# Fitting a nanobody to a DUF465 protein

An arginine on a helix, flanked by leucines and a turn away from a glutamate, is the most distinctive residue of this site. It belongs to the target, a DUF465 domain-containing protein from Bacteroidales, and the binder is a 125-residue nanobody (VHH). All structures and binding changes here come from a computational model, and none is measured.

Target sequence: MKPFELRLAELHSRNSNHLRNLRAFAADADRIAAISREERQLIHEQIEHMSRLDAVLEQRMKLHNIPV

Starting nanobody: QVQLVESGGGSVQAGGSLRLSCAASGKTSSVGVMGWFRQAPGKEREGVAALIILDGRTYYADSVKGRFTVSLDNAKNTVYLQMNSLKPEDTALYYCAAFKSATPDDTLNDDLVYWGQGTQVTVSA

Here is the predicted structure of the unmutated complex.
Amino acid sequence: MKPFELRLAELHSRNSNHLRNLRAFAADADRIAAISREERQLIHEQIEHMSRLDAVLEQRMKLHNIPV
Amino acid sequence: QVQLVESGGGSVQAGGSLRLSCAASGKTSSVGVMGWFRQAPGKEREGVAALIILDGRTYYADSVKGRFTVSLDNAKNTVYLQMNSLKPEDTALYYCAAFKSATPDDTLNDDLVYWGQGTQVTVSA
């Protein structure tokens, strides 16, 4: 096992955690109701981009045989 | 800066057990991975076991799976390596390593941020 493989796994862990937290915020009706419609739209777009990044990081891990 | 202090090395007969400890101090909040590497004479240093700080995932070299266990005591900033069913092939200088949390631009960089001094493990036939 090489140092960069461990760093890649840690990067994925951090980005997945941020995505999970943002999804939880977006699913909270009270928190969503407290912000503007424009902010809600931007948060959904942010989740969309972060979801694609998460998938790319998983593919990089698979390329190096690192368990997800 | 992060300082790493290793302990627990020694000599045992094959089939024996040892527990290595590595206490971390300094700017430990910047550390995303803690783990253990080893180097035998005439061989390259290899990763043995590691733990991802954020989610607790662990990774092991195939040669030690089922025999070694890495663990972390967050309250003490200390990582442990429990080594069971030791074999002569496990004889090496064991290093604690602490990795700075990765950024997207440096994940292919093989540089490790901090190393301990190493502790010798010797397993007799």
């Amino acid at each position: 096992m090489k140092p960069f493989e461990l760093r890649l796994a840690e990067l994925h862990s951090r980005n997945s955690n941020h995505l999970r937290n943002l999804r939880a915020f977006a699913a909270d009706a009270d928190r969503i109701a407290a912000i503007s419609r424009e902010e809600r739209q931007l948060i959904h777009e942010q989740i969309e981009h972060m979801s694609r990044l998460d998938a790319v990081l998983e593919q990089r891990m698979k390329l190096h045989n690192i368990p997800v | 800066q992060v300082q790493l202090v290793e302990s627990g090395g020694g000599s045992v007969q094959a089939g024996g057990s040892l527990r290595l400890s590595c206490a971390a101090s300094g700017k430990t909040s910047s550390v995303g991975v803690m783990g253990w590497f080893r180097q035998a004479p005439g061989k390259e240093r290899e990763g043995v076991a590691a733990l991802i700080i954020l989610d607790g995932r662990t990774y092991y070299a195939d040669s030690v799976k089922g025999r070694f266990t890495v663990s972390l005591d967050n309250a003490k900033n200390t990582v442990y390596l429990q080594m069971n069913s030791l074999k002569p092939e496990d004889t090496a200088l064991y290093y604690c390593a602490a990795f700075k949390s990765a950024t997207p631009d440096d994940t292919l960089n093989d540089d490790l941020v901090y190393w301990g001094q190493g502790t010798q493990v010797t397993v007799s036939a």

Numbering runs sequentially along each chain, without an antibody numbering scheme. The arginine is the target's R7, and at the start it meets the nanobody's CDR3 loop. CDR2 lies against the target's A9 to N17 stretch and reaches I66 and P67, while CDR1 and framework residues help cover L6.

Each design swaps one or two nanobody residues in the current lead, the best design so far. Swapped residues are always the binder's, and their contact partners are the target's.

## 1. D55N

D55 in CDR2 hydrogen-bonds to the target's S13. With asparagine in its place, predicted binding stays about level.

N55 keeps that bond, although the binder's R57 loses its bond to the A9 backbone. An amide can partner a serine hydroxyl much as a carboxylate does, so the charge seems unnecessary. The starting design remains the current lead.

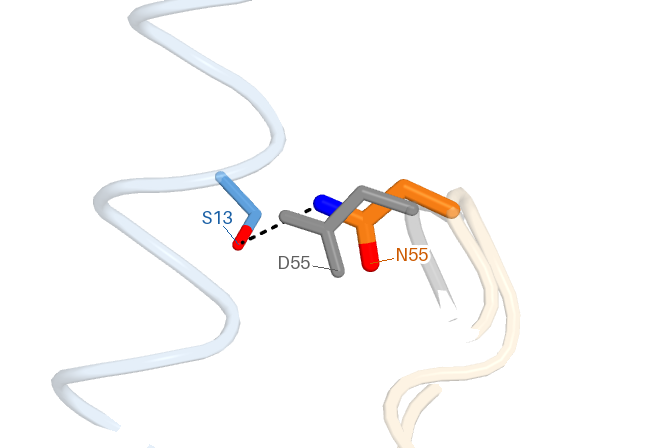
D55N beside the target's S13, with the old side chain in gray, the new one in orange and target residues in blue. Here and below, any dashes link polar atoms that lie close in one sampled model; the text goes by what most predictions agree on, which may be fewer bonds.

## 2. S101W and V113Y

Both swaps are in CDR3, where S101 hydrogen-bonds to E10 and V113 grazes R7. No real effect on affinity is expected from the pair.

W101 gives up the hydrogen bond and rests against R14, Y113 finds no lasting partner, and the binder's I52 loses touch with A9. Gains and losses may cancel. Neither swap is kept.

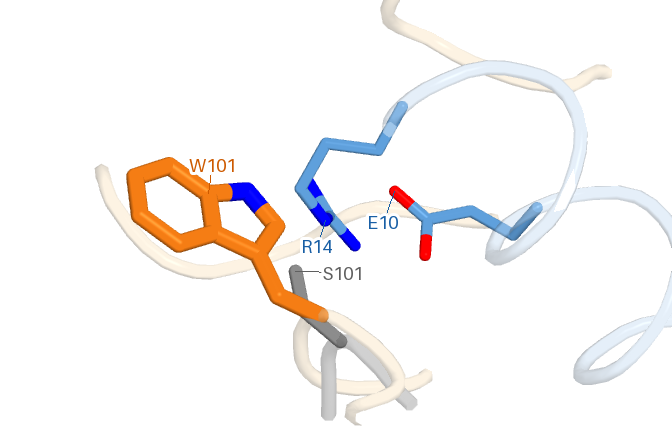
S101W with the target's E10 and R14.

## 3. G32N and L54P

G32 in CDR1 brushes E10, and L54 in CDR2 lies against R14 and N17. For predicted binding, the pair is detrimental.

The model cannot place this binder reliably, so there are no new contacts to read. Replacing a flexible glycine or introducing a rigid proline could each distort a loop, and this design cannot separate them. Both are discarded.

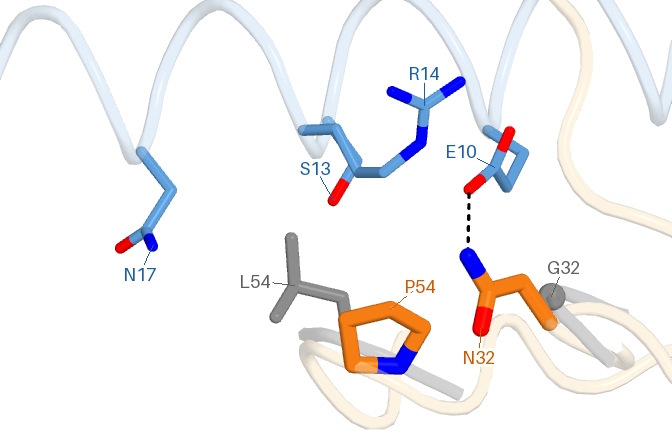
L54P and G32N with the target's E10, S13, R14 and N17.

## 4. A50L

A50 in CDR2 sets its methyl group against L6. With leucine here, predicted affinity declines from the current lead.

No dependable pose emerges. Leucine suits L6 chemically, but the binder's V33, F37, Y59 and F99 already surround that residue, and there may be no room for more bulk. Alanine stays.

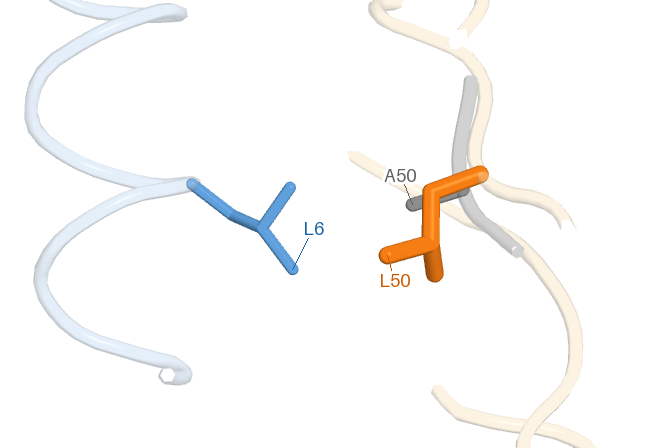
A50L beside the target's L6.

## 5. D111E

D111 in CDR3 only skims R7. Relative to the current lead, glutamate makes the modelled interaction neither clearly stronger nor weaker.

The longer side chain reaches P3 and R7 and hydrogen-bonds to the F4 backbone. These added contacts do not explain the flat result, a reminder that more contact need not improve a design. The swap is not kept.

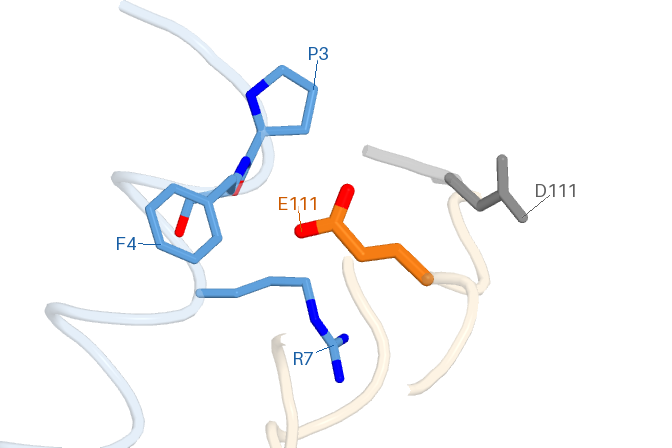
D111E with the target's P3, F4 and R7.

## 6. G32D

G32, in faint contact with E10, now changes alone. The aspartate variant is predicted to be a weaker binder than the current lead.

Its pose is uncertain. Repulsion from E10 is possible, but design 3 also declines with uncharged asparagine here, albeit alongside L54P. A need for glycine's small size or flexibility would fit both, and glycine is retained.

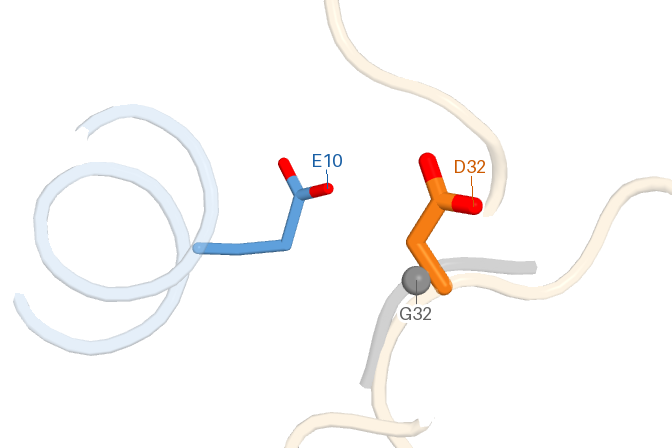
G32D near the target's E10.

## 7. L112F

L112 in CDR3 has no persistent contact with the target. Given phenylalanine here, computed binding stays about level.

The ring settles against R7. Aromatic rings often pair well with arginine, but R7 already has several CDR3 partners, and another may add little. The current lead is unchanged.

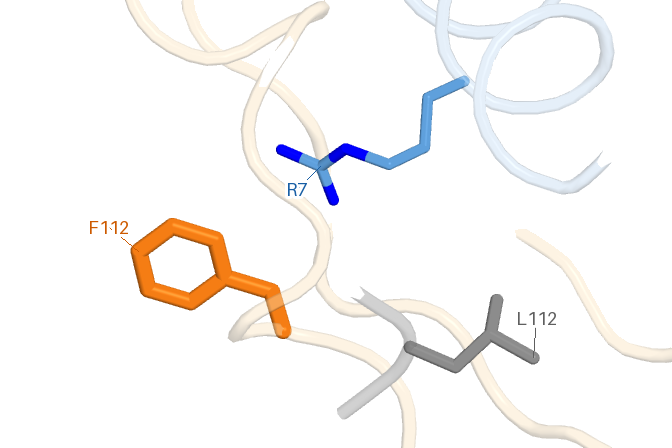
L112F beside the target's R7, with the old binder laid onto the new pose.

## 8. S101K

S101, the CDR3 residue hydrogen-bonded to E10, becomes lysine. The predicted effect on affinity is beneficial.

K101 lies along both E10 and R14, while the binder's A102 loses contact with R7. The tryptophan of design 2 reaches R14 but not E10, so the gain may come from lysine's long chain covering the glutamate and bringing a positive charge near it, though no salt bridge is seen. This design becomes the current lead.

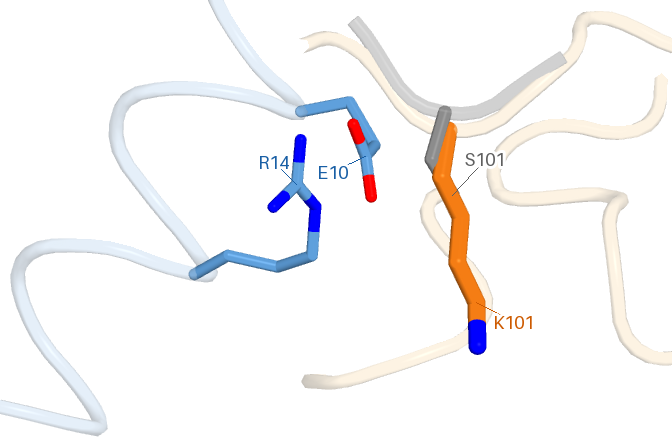
S101K with the target's E10 and R14.

## 9. I52R and T103A

I52 in CDR2 rests on A9 and E10, and T103 in CDR3 lightly touches L11 and R14. For predicted binding, the combination is strongly detrimental.

The model finds no convincing placement. I52R is the likelier cause, since it puts a long, charged side chain where a compact, nonpolar one fits against the helix, but neither swap is tested alone. Both are dropped.

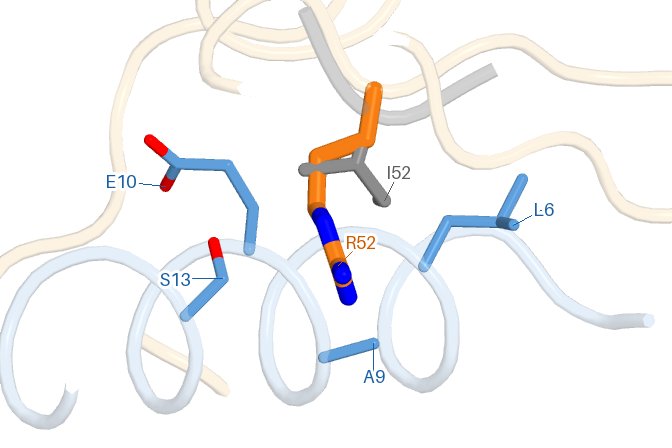
I52R with the target's L6, A9, E10 and S13.

## 10. Y59K

Y59 in CDR2 touches M1, L6, A9, I66 and P67 and hydrogen-bonds to the P67 backbone. With lysine, computed affinity falls below that of the current lead.

The pose is unreliable. A thin, charged chain probably cannot replace a broad ring among these nonpolar residues, which come from both ends of the target sequence. Tyrosine stays.

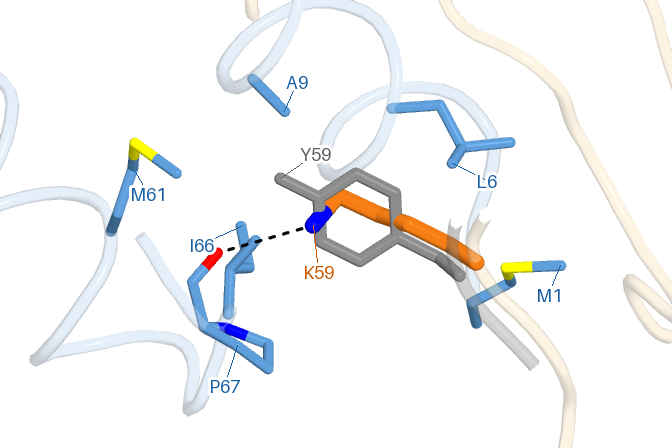
Y59K with the target's M1, L6, A9, M61, I66 and P67.

## 11. F99Y

F99 in CDR3 nestles against P3, L6 and R7. Relative to the current lead, tyrosine makes the predicted interaction weaker.

The complex cannot be modelled with confidence. Only a hydroxyl is added, so this spot may be too tight for it or lack a partner for a buried polar group. The swap is rejected.

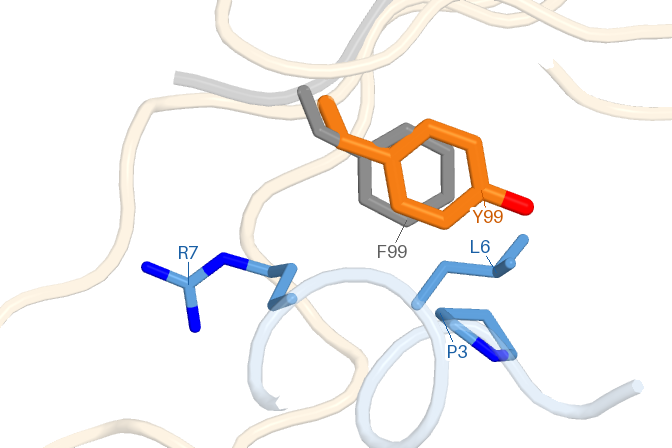
F99Y with the target's P3, L6 and R7.

## 12. D106W

D106 in CDR3 forms a salt bridge with R7. The tryptophan variant is expected to bind about as well as the current lead.

The bridge disappears, and W106 hydrogen-bonds to R7 through its backbone. Elsewhere, the binder's K101 sits close to the like-charged R14, and its L112 loses a contact with R7 present in the current lead. The bridge appears dispensable, perhaps because backbone bonding compensates. The swap is not carried forward.

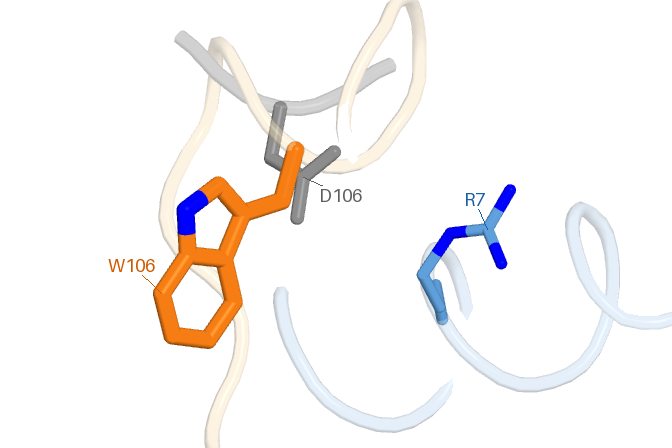
D106W beside the target's R7.

## 13. R57N

R57 in CDR2 hydrogen-bonds to H12 and the A9 backbone. With asparagine, modelled binding holds roughly steady.

The shorter N57 makes no lasting contact. The binder's L54 also leaves N17, its A102 loses a backbone bond to R14, and its K101 approaches R14's positive charge. The contacts do not explain why so much loss costs so little. The current lead stands.

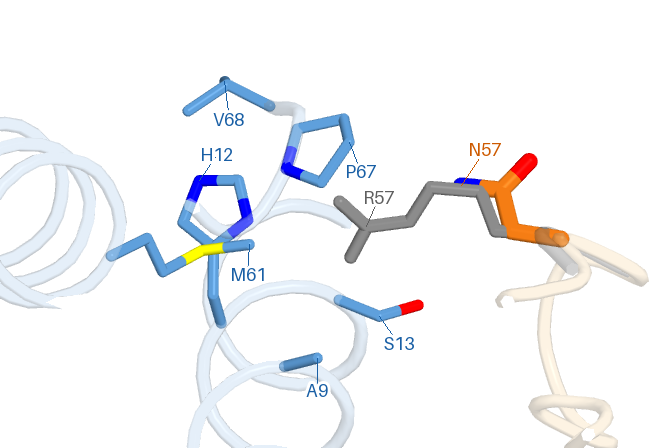
R57N with the target's A9, H12, S13, M61, P67 and V68.

## 14. A50L and Y59G

In CDR2, A50 touches L6, while Y59 spans M1, L6, A9, I66 and P67 and bonds to the P67 backbone. The expected effect of the pair on affinity is severely detrimental.

No trustworthy pose results. A50L alone already lowers predicted binding in design 4, and removing the tyrosine ring probably adds to the damage. Neither swap is kept.

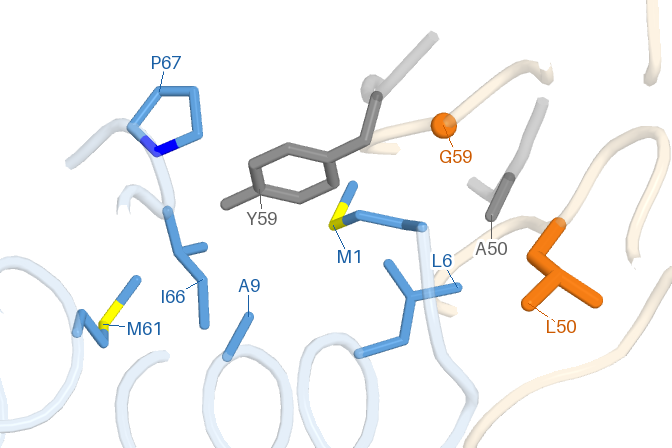
Y59G and A50L with the target's M1, L6, A9, M61, I66 and P67.

## 15. Y59V

Y59, with its broad nonpolar contact and its bond to the P67 backbone, becomes valine. For computed binding, this swap is detrimental.

V59 still touches M1 and L6 but loses A9, I66, P67 and the hydrogen bond. Being nonpolar is apparently not enough without the reach to span this patch. Tyrosine is retained.

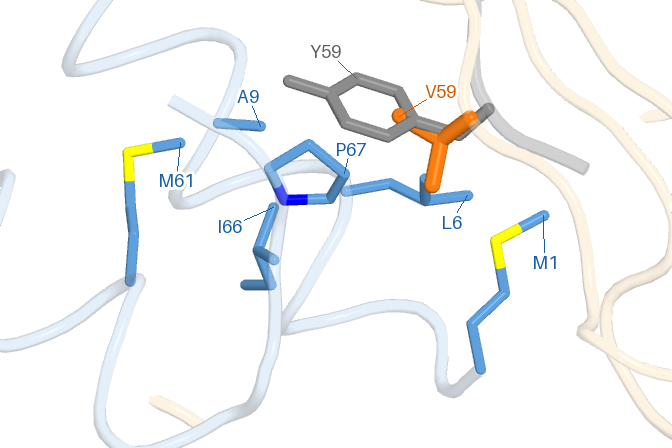
Y59V with the target's M1, L6, A9, M61, I66 and P67.

## 16. D55N

D55 still hydrogen-bonds to S13, and the swap from design 1 now enters a binder carrying S101K. Predicted affinity shows no real departure from the current lead.

This time N55 only grazes S13, and the binder's R57 loses its bonds to H12 and the A9 backbone. Together with design 13, this suggests that these CDR2 hydrogen bonds contribute little. The swap is set aside.

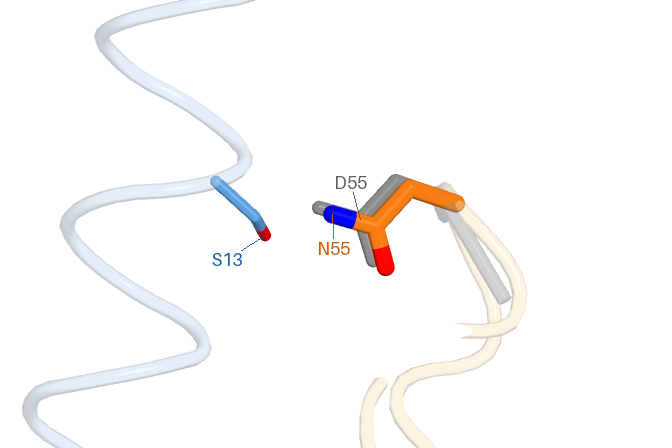
D55N beside the target's S13.

## 17. L108Y

L108 in CDR3 leans on F4. Relative to the current lead, tyrosine makes the modelled interaction stronger.

Y108 keeps the same partner, now pairing one aromatic ring with another. Nearby, the binder's A102 regains R7, its P104 meets L11, and its T107 backbone hydrogen-bonds to R7. The ring may therefore help by seating the whole loop more snugly. This design, carrying S101K and L108Y, becomes the current lead.

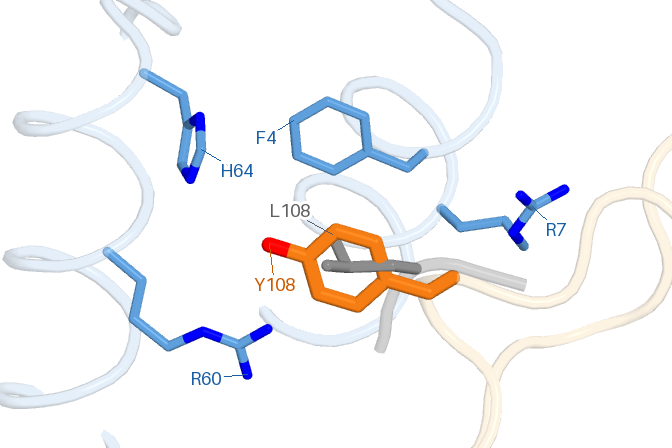
L108Y with the target's F4, R7, R60 and H64.

## 18. Y59H and D110Y

In the current lead, Y59 covers L6, A9, I66 and P67 and bonds to the P67 backbone, while D110 in CDR3 forms a salt bridge with R7. The double variant is predicted to be a much weaker binder.

H59 keeps only L6, and Y110 has no stable partner. The binder's R57 loses its bonds to A9 and H12, and its T107 loses the backbone bond to R7. The smaller ring's poor reach echoes design 15, but the lost bridge may also matter. Both swaps are discarded.

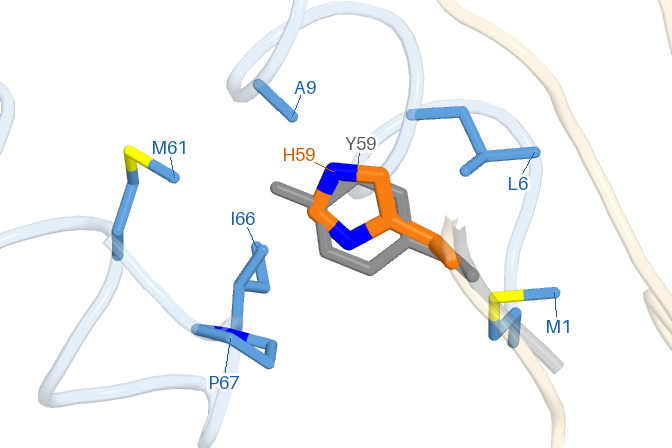
Y59H with the target's M1, L6, A9, M61, I66 and P67.

## 19. F99L and T107I

In CDR3, F99 contacts P3, L6 and R7, while T107 hydrogen-bonds to R60 and, through its backbone, to R7. Given both swaps, predicted binding rises.

L99 keeps phenylalanine's partners. I107 gives up R60, keeps the backbone bond and fits against F4, L8 and L11. The backbones of the binder's K100 and K101 gain bonds to R7, and K101 presses against E10. In exchange, its A102 and P104 leave L11 and its N109 loses a backbone bond to R7.

Isoleucine plausibly suits the nonpolar patch, and leucine may ease a spot that seems too tight for tyrosine, but neither can be credited alone. Both are carried forward.

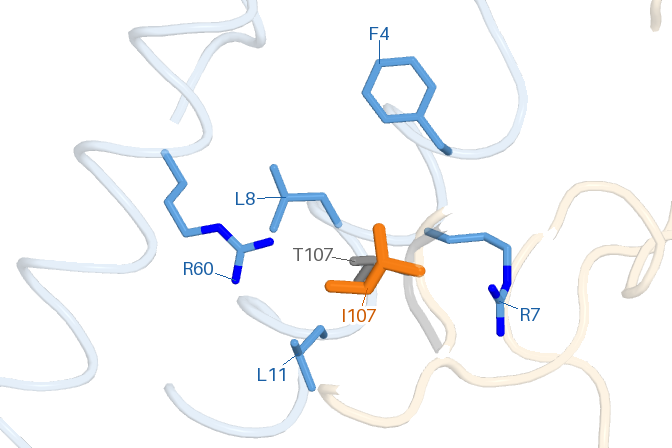
T107I with the target's F4, R7, L8, L11 and R60.

## What this target wants from a binder

Design 19 is the best overall, combining F99L, S101K, T107I and L108Y, all in CDR3. Its modelled interface is confident, and its predicted binding is far better than the starting design's.

Final nanobody: QVQLVESGGGSVQAGGSLRLSCAASGKTSSVGVMGWFRQAPGKEREGVAALIILDGRTYYADSVKGRFTVSLDNAKNTVYLQMNSLKPEDTALYYCAALKKATPDDIYNDDLVYWGQGTQVTVSA

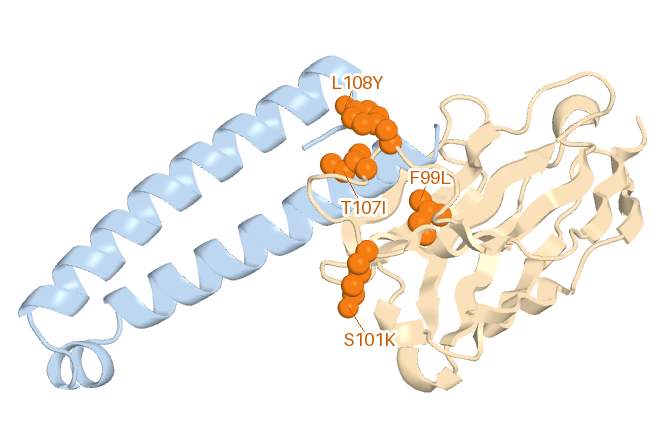
The whole final complex, with the target in pale blue, the binder in pale orange and side chains that differ from the start as orange spheres.

The predictions favor close nonpolar cover of the target's L6 and its neighbors. That means a small alanine at binder position 50, a side chain without a polar tip at 99, probably a compact nonpolar one at 52, and tyrosine at 59 to reach I66 and P67. Every design replacing that tyrosine fares worse.

In CDR3, they favor tyrosine at 108 against the target's F4, lysine at 101 beside E10 and, as tested together with L99, isoleucine at 107 against F4, L8 and L11. The target's R7 is held largely by the loop's backbone, and extra side-chain contact from 111 or 112 brings no predicted gain. The polar side chains at 55, 57 and 106 each appear replaceable.

The predictions argue against bulk at 50, a hydroxyl on the ring at 99, and replacing the glycine at 32. Arginine at 52, proline at 54 and tyrosine at 110 also deserve caution, though each is tested only alongside another swap.